Designing a small three-helix binder for ribosomal protein uS9

The target is uS9, a protein of the small ribosomal subunit, or possibly one domain of it. Like many proteins that sit against ribosomal RNA, it is rich in arginine and lysine.

Target sequence: MTQQQYYYGTGRRKTAIARVRVYNTPGGSTVNGRPIDEVFTVGAWLRQAISPLQVTDLADKVTVVAKTHGGGTAGQAGAFAHGLARALVVMDENYRKPLRAAGLMTRDPRMKESKKYGLKRARKAPQYTKR

The site combines several parts of the target. One is the stretch near its start, from Gln5 through Tyr8 to Arg12, and beside it lie strand residues Arg19 and Arg21. Another is a helix carrying Arg86, Val90, Arg96 and Arg100. The last is a loop running from Arg107 to about Glu113. Much of this surface is positively charged, with tyrosines and a few greasy patches in between.

The binder is a 74-residue bundle of three helices. In the starting design, helices 1 and 3 faced the target, while helix 2 made no listed contact. On helix 1, Glu11 formed a salt bridge with the target's Arg86, and Gln20 hydrogen-bonded to Gln5 and Tyr6. On helix 3, Glu51, Asp58, Asp65 and Glu69 paired with basic target residues, and Asn62 sat among them.

Starting binder: PSNEELFEEFETRAKYIAGQEPPQIVLRLVREEMAKLLAEHPEAYEAYAEEIRLLYEDIKANVADHLAELAAQQ

Backbone model:
């Protein structure tokens, strides 16, 4: 059995998490072992989830396999889209610009950096969590 | 380069490692990239410490899944 290489990405939306693999061979998309259109049954969720493939014109050129958990299905669709976009950028950096223009690369690093009050740490200030 | 650009370069390399290297060595290679970022750009590392931690945890889960998949194919 040979190991198959892929391009890996992760996405988070609220409490939803998606770990996404992109294989550079034609195929369908699956989430948690099921076809993506059986997981994201609301049309808006499915359109959001596949938008990175549409923006890059890769829907008929790659296979996407993802695992999601946490949050609700709408959040998982967003997490999936962001994880897929990041995996595509790993595959080819030229995809970064169109994916960013489509809003698929807009995760806010300052939001994660500052969520843990007192972890905004360019300077190691004492904990600010009092009061 | 900005702290954000340094983190994004690190993130891209870590994710490339996760998908392209044998799963048995991925975590070691990612830890090596983390150590390089910390040594060379400690302010970027600190600014993105929580995201680096979360990225490592996500890659670790993917490695575990990948190893389980390989074991199931024997």
């Amino acid at each position: 059995m040979t190991q198959q290489q892929y391009y890996y990405g992760t996405g988070r939306r609220k409490t939803a998490i998606a770990r996404v693999r992109v294989y550079n061979t034609p195929g369908g998309s699956t989430v948690n072992g099921r076809p993506i259109d059986e997981v994201f049954t609301v049309g808006a969720w499915l359109r959001q989830a596949i938008s990175p493939l549409q923006v890059t014109d890769l829907a008929d050129k790659v296979t996407v396999v993802a695992k999601t958990h946490g949050g609700g299905t709408a959040g998982q669709a967003g997490a999936f889209a962001h994880g897929l976009a990041r995996a595509l950028v790993v595959m080819d950096e030229n995809y970064r610009k169109p994916l960013r223009a489509a809003g698929l690369m807009t995760r806010d690093p300052r939001m994660k950096e500052s969520k843990k009050y007192g972890l905004k740490r360019a300077r190691k200030a004492p904990q600010y969590t009092k009061r | 380069p900005s702290n954000e650009e340094l983190f994004e370069e690190f993130e891209t390399r870590a994710k490339y490692i996760a998908g392209q290297e044998p799963p048995q060595i991925v975590l070691r290679l990612v830890r090596e990239e983390m150590a390089k970022l910390l040594a060379e750009h400690p302010e970027a590392y600190e600014a993105y410490a929580e995201e680096i931690r979360l990225l490592y945890e996500d890659i670790k889960a993917n490695v575990a899944d990948h190893l389980a998949e390989l074991a199931a194919q024997q």

Nothing here was measured: the structures, the contacts and the verdicts on binding all came from computed models of the complex. Each variant was compared with the parent, meaning the best design up to that point.

1. A mutation was made in the middle of helix 3: Asn62→Phe. The predicted outcome for binding was a large decline. In the parent, the Asn62 side chain hydrogen-bonded to the target's Tyr6 and Arg21 and rested against Tyr8. Phe62 touched more of the target, including Arg19, Val20 and Arg21, but it could not replace those hydrogen bonds. The modelled pose also shifted, and contacts from Tyr16, Asp58 and His66 were lost. A likely reason is that a large, nonpolar ring suits this polar spot poorly. The parent stayed as it was.

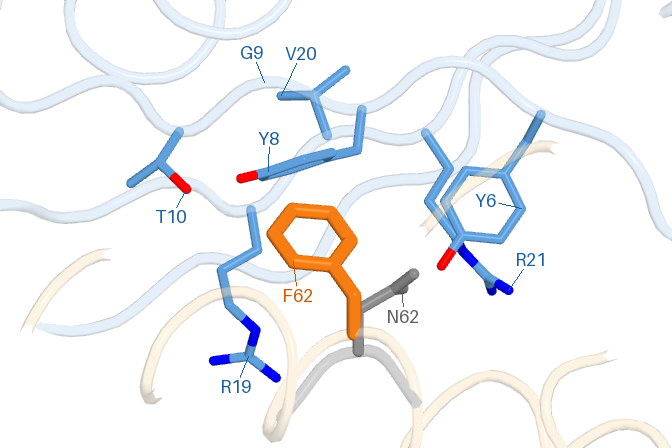
Close-up of Asn62→Phe, with the old side chain in gray, the new one in orange and target residues, including Tyr6, Tyr8 and Arg21, in blue. The close-ups each come from a single predicted structure, whose polar contacts are dashed; the description keeps to bonds found in a majority of the models.

2. By the model's reckoning, the Ala47→Arg variant was about as good a binder as the parent. Residue 47 lies near the start of helix 3, where the small alanine came close to the target's Glu113 without making much contact. Arg47 lay against Lys115 instead, a neighbor of the same charge. Elsewhere, Glu4 gained a salt bridge with Lys112, and Phe7 gained packing against Arg107. The unfavorable pairing of like charges may have offset those gains. The parent was kept.

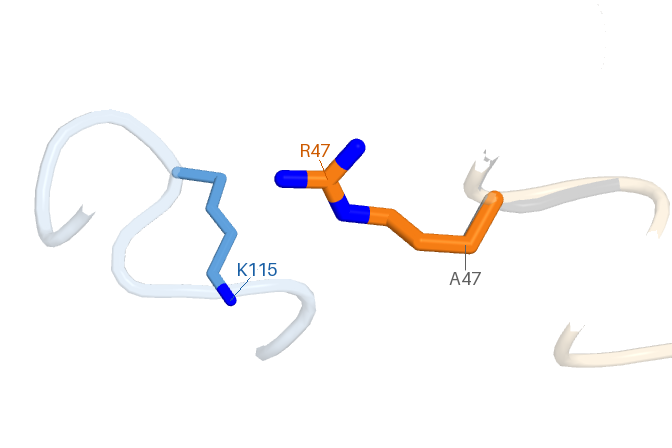
Close-up of Ala47→Arg, with the old binder laid onto the new pose and the target's Lys115 drawn.

3. It was Gly19→Phe/Glu51→Tyr that was evaluated next, and the resulting binder was predicted to be far looser than the parent. Gly19, toward the end of helix 1, shared a backbone-to-backbone hydrogen bond with the target's Tyr6. Glu51, on helix 3, formed a salt bridge with Arg107 and lay along Lys112. The model could not place the double variant reliably, so its new contacts cannot be read. Phenylalanine is much bulkier than glycine, and tyrosine lacks glutamate's negative charge, so either mutation could plausibly have done harm. The pair does not show which one mattered, and neither was carried forward.

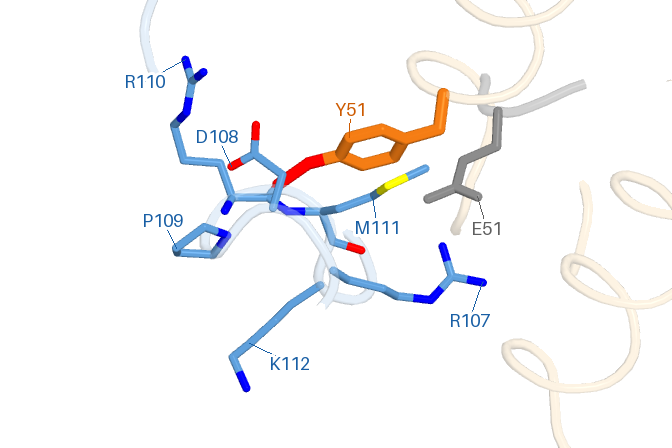
Close-up of Glu51→Tyr, with target residues including Arg107, Met111 and Lys112.

4. The Asn62→Lys variant was predicted to lose a great deal of affinity. This was the same helix 3 position as in the first variant, where asparagine hydrogen-bonded to Tyr6 and Arg21 of the target. No dependable pose came out for the lysine version, so what became of those bonds is unknown. Lysine is polar, unlike phenylalanine, but it brings a positive charge to a place already occupied by Arg21, and repulsion is a reasonable suspect. Asn62 remained in the parent.

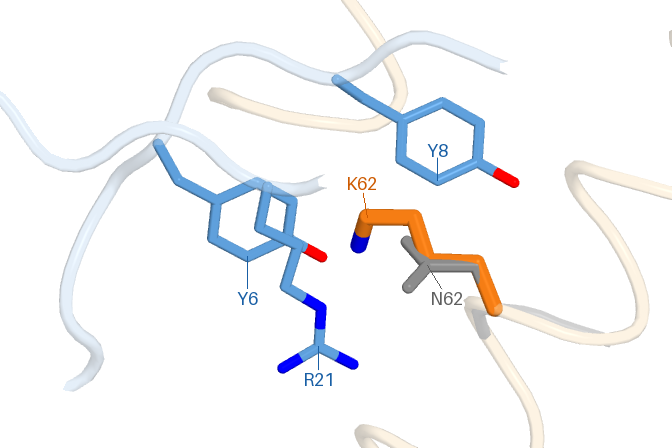
Close-up of Asn62→Lys, with the variant laid onto the earlier design's pose and the target's Tyr6, Tyr8 and Arg21 drawn.

5. Leu54→Val appeared inconsequential for predicted binding. Leu54 sits on helix 3 between Glu51 and Asp58, and its side chain packed against the target's Arg12. Valine is also greasy but shorter, and its contact with Arg12 was slight. The small loss of reach apparently cost little, which suggests that this contact was not a major support of the interface. The parent did not change.

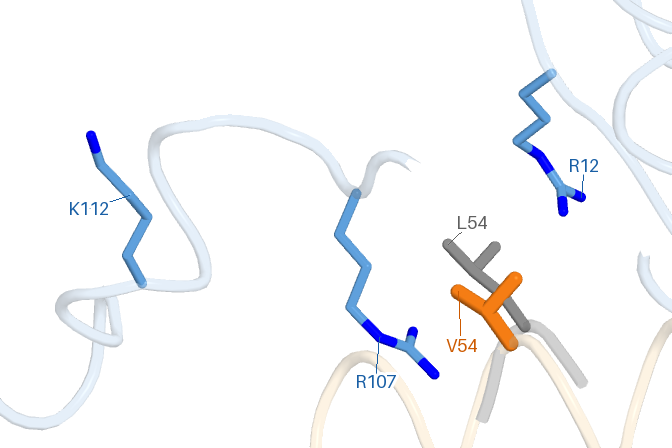
Close-up of Leu54→Val, with the target's Arg12, Arg107 and Lys112.

6. Two mutations were made on helix 1: Glu8→Gln/Gln20→Lys. The predicted outcome for binding was a large decline. Glu8 lay near the target's Arg96 and Arg100, though its contact was marginal, and Gln8 held no steady contact at all. Gln20 had hydrogen-bonded to Gln5 and, through its side chain, to the backbone of Tyr6. Lys20 kept the backbone hydrogen bond to Gln5 and found a new one to Tyr7, but lost the side chain's earlier bonds. Together the mutations removed a negative charge and added a positive one opposite a basic target, which probably hurt. How much each contributed cannot be told, and both were dropped.

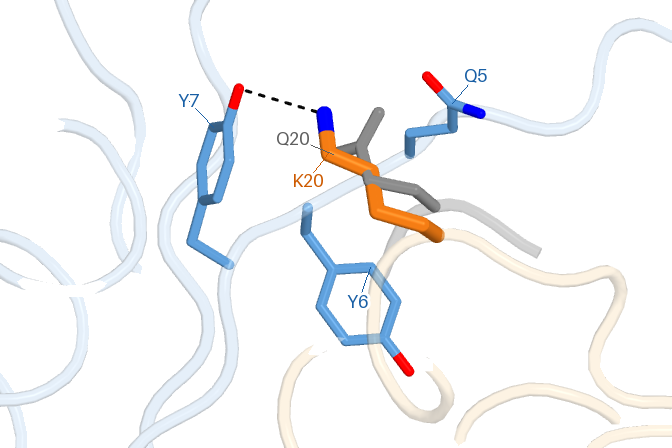
Close-up of Gln20→Lys, with the target's Gln5, Tyr6 and Tyr7.

7. By the model's reckoning, the Leu37→Phe/His66→Glu variant was a stronger binder than the parent. Residue 37 is on helix 2 and had no steady contact with the target before or after. Residue 66 is on helix 3, where histidine hydrogen-bonded to Tyr6 and packed against it, and glutamate did the same. The one listed gain was elsewhere, with Phe7 now packed on Arg107. A negative charge at 66 should suit such a basic surface, but the contacts do not settle the matter, and the two mutations were not separated. Both were carried forward in a new parent.

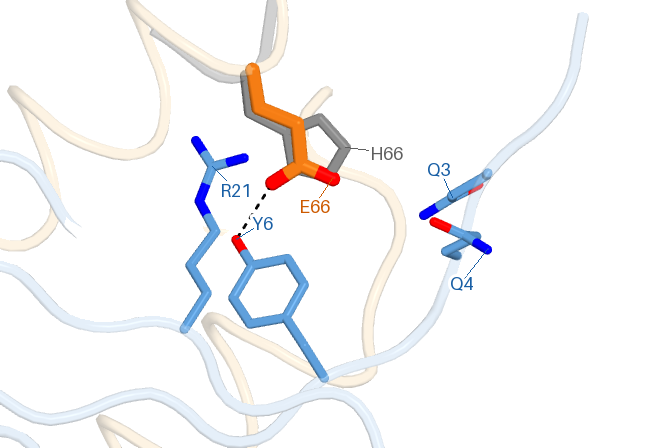
Close-up of His66→Glu, with the target's Gln3, Gln4, Tyr6 and Arg21.

8. It was Leu54→Met/Glu69→Met that was evaluated next, and the resulting binder was predicted to be looser than the parent. At 54, leucine and methionine alike only grazed the target's Arg12. At 69, near the end of helix 3, glutamate had formed a salt bridge with Arg21, while methionine scarcely met that residue. Asn62 gained a backbone hydrogen bond to Arg21, but Glu11 lost its salt bridge with Arg86. Losing the charge at 69 is the more obvious explanation, though the pair leaves it unproven. The parent kept Leu54 and Glu69.

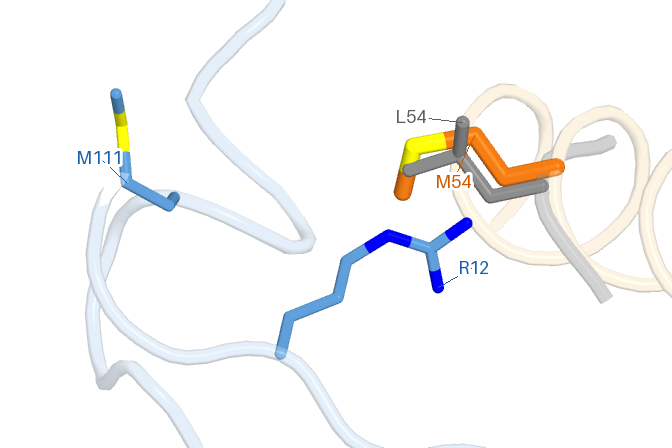
Close-up of Leu54→Met, with the target's Arg12 and Met111.

9. The Phe7→Leu variant was predicted to gain affinity. Residue 7 is near the start of helix 1, where phenylalanine lay against the target's Arg107. Leucine, smaller and not aromatic, packed against the same arginine. The only other listed change was a loss, that of the salt bridge between Glu11 and Arg86. The contacts therefore do not explain the improvement. Leu7 was carried forward, making this variant the new parent.

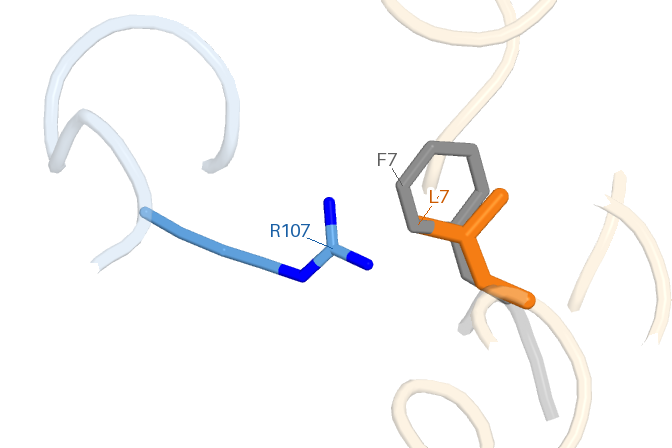
Close-up of Phe7→Leu, with the target's Arg107.

10. Asn3→Pro appeared inconsequential for predicted binding. Residue 3 lies at the very start of helix 1, and neither asparagine nor proline made a steady contact with the target in this comparison. Proline is generally tolerated in the first turn of a helix, which fits the lack of effect. The parent kept Asn3.

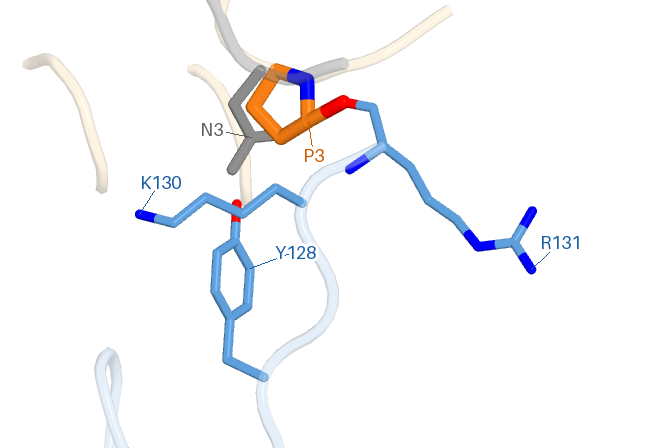
Close-up of Asn3→Pro, with the target's Tyr128, Lys130 and Arg131.

11. A mutation was made at the first residue of the binder: Pro1→Gln. The predicted outcome for binding was essentially no change. This residue belongs to the loose end ahead of helix 1 and touched nothing on the target, whether proline or glutamine. With no partner in reach, a swap of side chain had little to alter. Pro1 stayed.

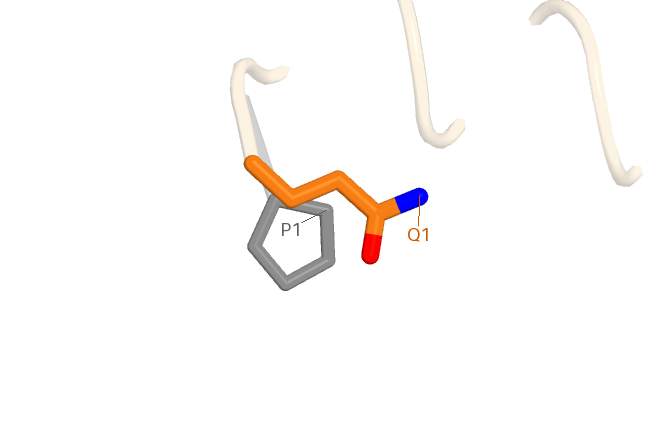
Close-up of Pro1→Gln, with no target residue close enough to be drawn.

12. By the model's reckoning, the Asn62→Met variant was a far weaker binder than the parent. Asn62 still hydrogen-bonded to the target's Tyr6 and Arg21 and rested on Tyr8. Met62 packed against Tyr8, Arg19 and Arg21, but its side chain could not restore the hydrogen bonds. Tyr16 gained contact with Tyr7, while Ala18 lost its backbone hydrogen bond to Tyr6 and Leu54 its packing on Arg12. As with phenylalanine, added greasy contact did not seem to make up for the missing polar group. Asn62 was retained.

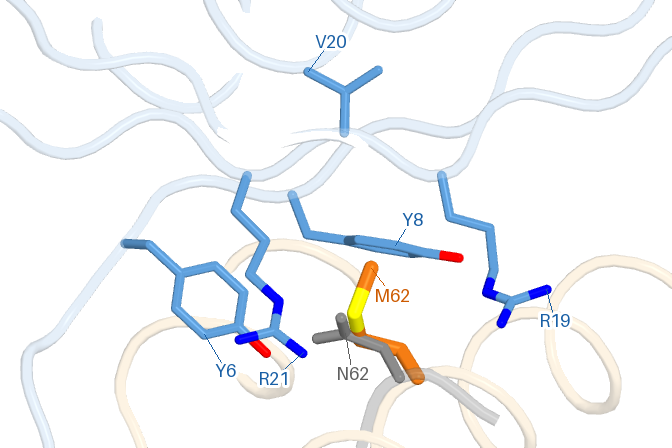
Close-up of Asn62→Met, with target residues including Tyr6, Tyr8, Arg19 and Arg21.

13. It was Lys15→Gly that was evaluated next, and the resulting binder was predicted to be tighter than the parent. Lys15, midway along helix 1, packed on the target's Tyr8 and Val90 but also held its positive charge close to Arg86. Gly15 has no side chain and scarcely touched either neighbor. Around it, Glu11 regained its salt bridge with Arg86, Thr12 packed on Val90, and Glu51 packed on Arg107. Against that, Glu4 lost its packing on Arg107 and Asp58 its backbone hydrogen bond to Tyr8. Relief from the repulsion between Lys15 and Arg86 is a plausible reason for the gain. Gly15 was carried forward in a new parent.

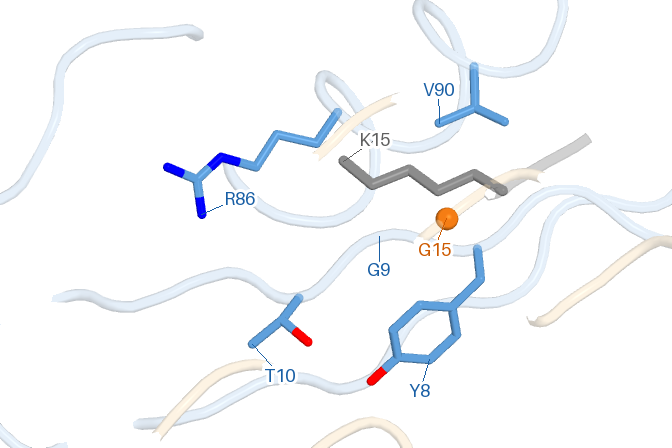
Close-up of Lys15→Gly, with target residues including Tyr8, Arg86 and Val90.

14. The Ala35→Glu variant was predicted to keep its affinity, near enough. Residue 35 is on helix 2, away from the main interface, and neither alanine nor glutamate had a steady contact with the target. Negative charge may suit this target in general, but here it had no close partner to act on. The parent kept Ala35.

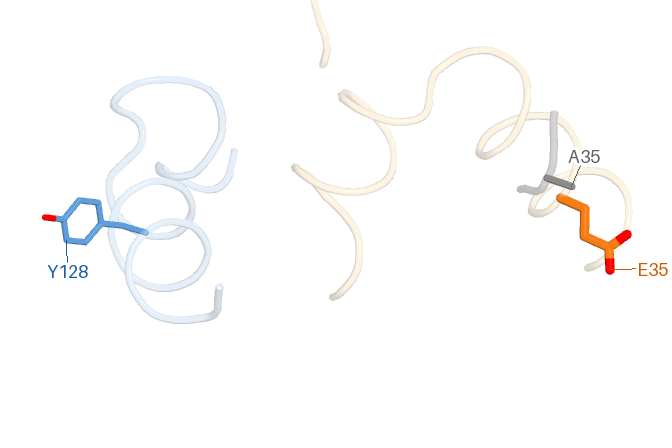
Close-up of Ala35→Glu, with the target's Tyr128.

15. Ala47→Leu/Leu55→Asp appeared inconsequential for predicted binding. In this parent, Ala47 packed on the target's Glu113 and shared a backbone-to-backbone hydrogen bond with Ser114. Leu47 held no steady contact, and Asn3 and Tyr48 also lost their contacts with Glu113. Leu55, further along helix 3, had only skimmed Thr10, and Asp55 did not reach the target. Since so many contacts around Glu113 vanished at little predicted cost, that corner seems to contribute modestly, although one mutation could have masked the other. Neither was adopted.

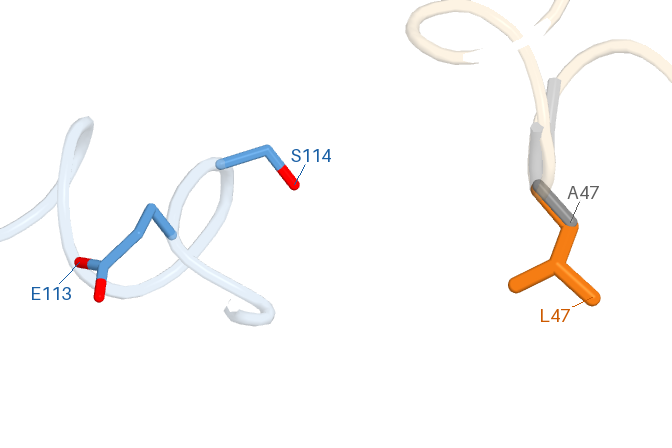
Close-up of Ala47→Leu, with the target's Glu113 and Ser114.

16. A mutation was made near the end of helix 1: Gln20→Asn. The predicted outcome for binding was little or no change. Gln20 had hydrogen bonds to Gln5 from both its backbone and its side chain, plus a side-chain bond to the backbone of Tyr6. Asn20 lost the bonds to Gln5 but still packed on it, and it kept the bond to Tyr6. Gly15 also gained a backbone-to-backbone hydrogen bond with Tyr8. Asparagine carries the same amide group on a shorter side chain, which may be why the swap was tolerated. Gln20 remained.

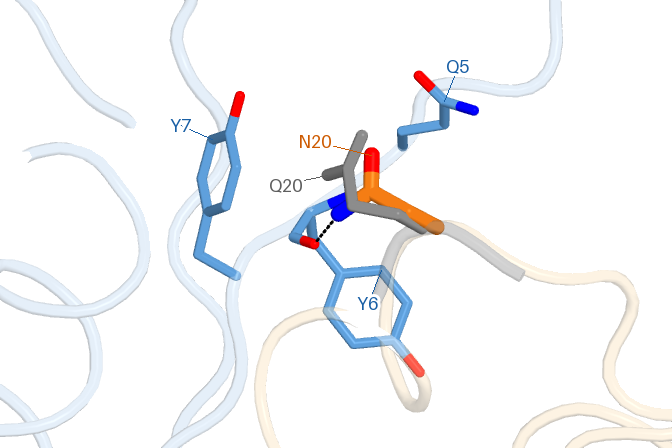
Close-up of Gln20→Asn, with the target's Gln5, Tyr6 and Tyr7.

17. By the model's reckoning, the Ala35→Gly/Ala47→Ile variant was about as good a binder as the parent. Residue 35, on helix 2, again had no steady contact in either form. At 47, isoleucine gave up alanine's packing on Glu113 and its backbone bond to Ser114, and merely brushed Lys112. Asn3 and Tyr48 lost their contacts with Glu113 as well. This resembles the leucine variant at 47, and again suggests that the Glu113 corner adds little, with the caution that two mutations were made together. The parent was unchanged.

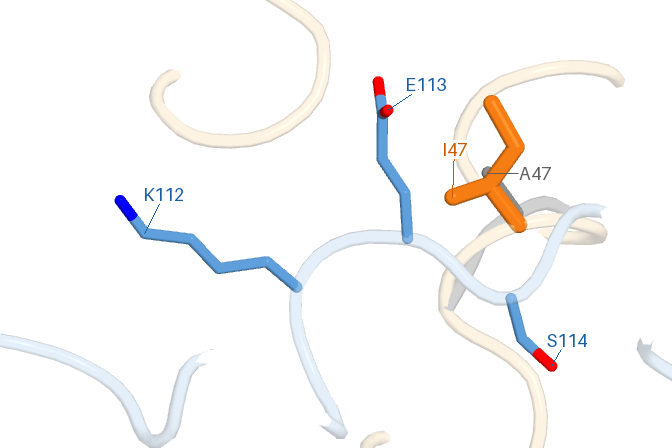
Close-up of Ala47→Ile, with the target's Lys112, Glu113 and Ser114.

The best design overall was therefore the Lys15→Gly variant, which also carried Leu37→Phe, His66→Glu and Phe7→Leu. It was predicted to bind far better than the starting design, and its modelled interface was a confident one.

Final binder: PSNEELLEEFETRAGYIAGQEPPQIVLRLVREEMAKFLAEHPEAYEAYAEEIRLLYEDIKANVADELAELAAQQ

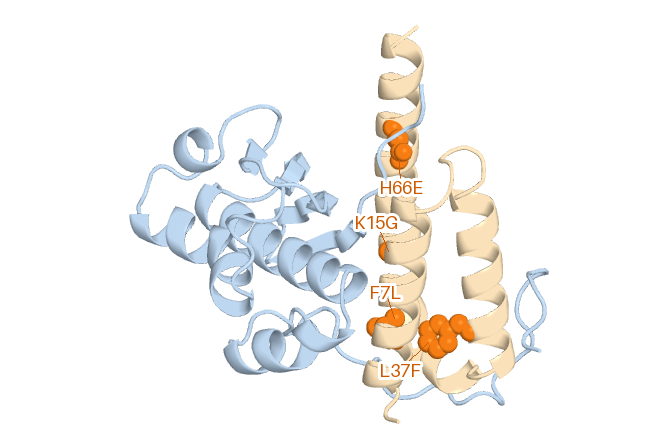
The whole final complex, with the target in pale blue, the binder in pale orange and the side chains that differ from the start as orange spheres.

What does this target want from a binder? Above all, the predictions favor negative charge facing its arginines and lysines. In the final model, Glu4, Glu8 and Glu11 on helix 1 pair with Arg86, Arg96, Arg100 and Arg107. On helix 3, Glu51 pairs with Arg107, Asp58 with Arg12, Asp65 with Arg19 and Lys67, and Glu69 with Arg21. Variants that neutralized Glu8, Glu51 or Glu69 all fared worse, but each carried a second mutation, so the support is suggestive. Glutamate at 66 was part of an improvement, with the same doubt.

The clearest single position is 62. Asparagine, small and able to hydrogen-bond with Tyr6 and Arg21, was strongly favored over phenylalanine, methionine and lysine. Position 20 appears to want a side-chain amide, since asparagine served about as well as glutamine; lysine there was tried only alongside the loss of Glu8. At 7, leucine against Arg107 was preferred to phenylalanine, for reasons the contacts leave open. At 15, glycine was preferred to lysine near Arg86.

Other places look forgiving. Valine did about as well as leucine at 54, position 47 accepted several side chains, and changes at 1, 3 and 35, away from steady contacts, made little difference. The predictions advise against placing positive charge beside the target's arginines, and against trading a well-used polar group for greasy bulk.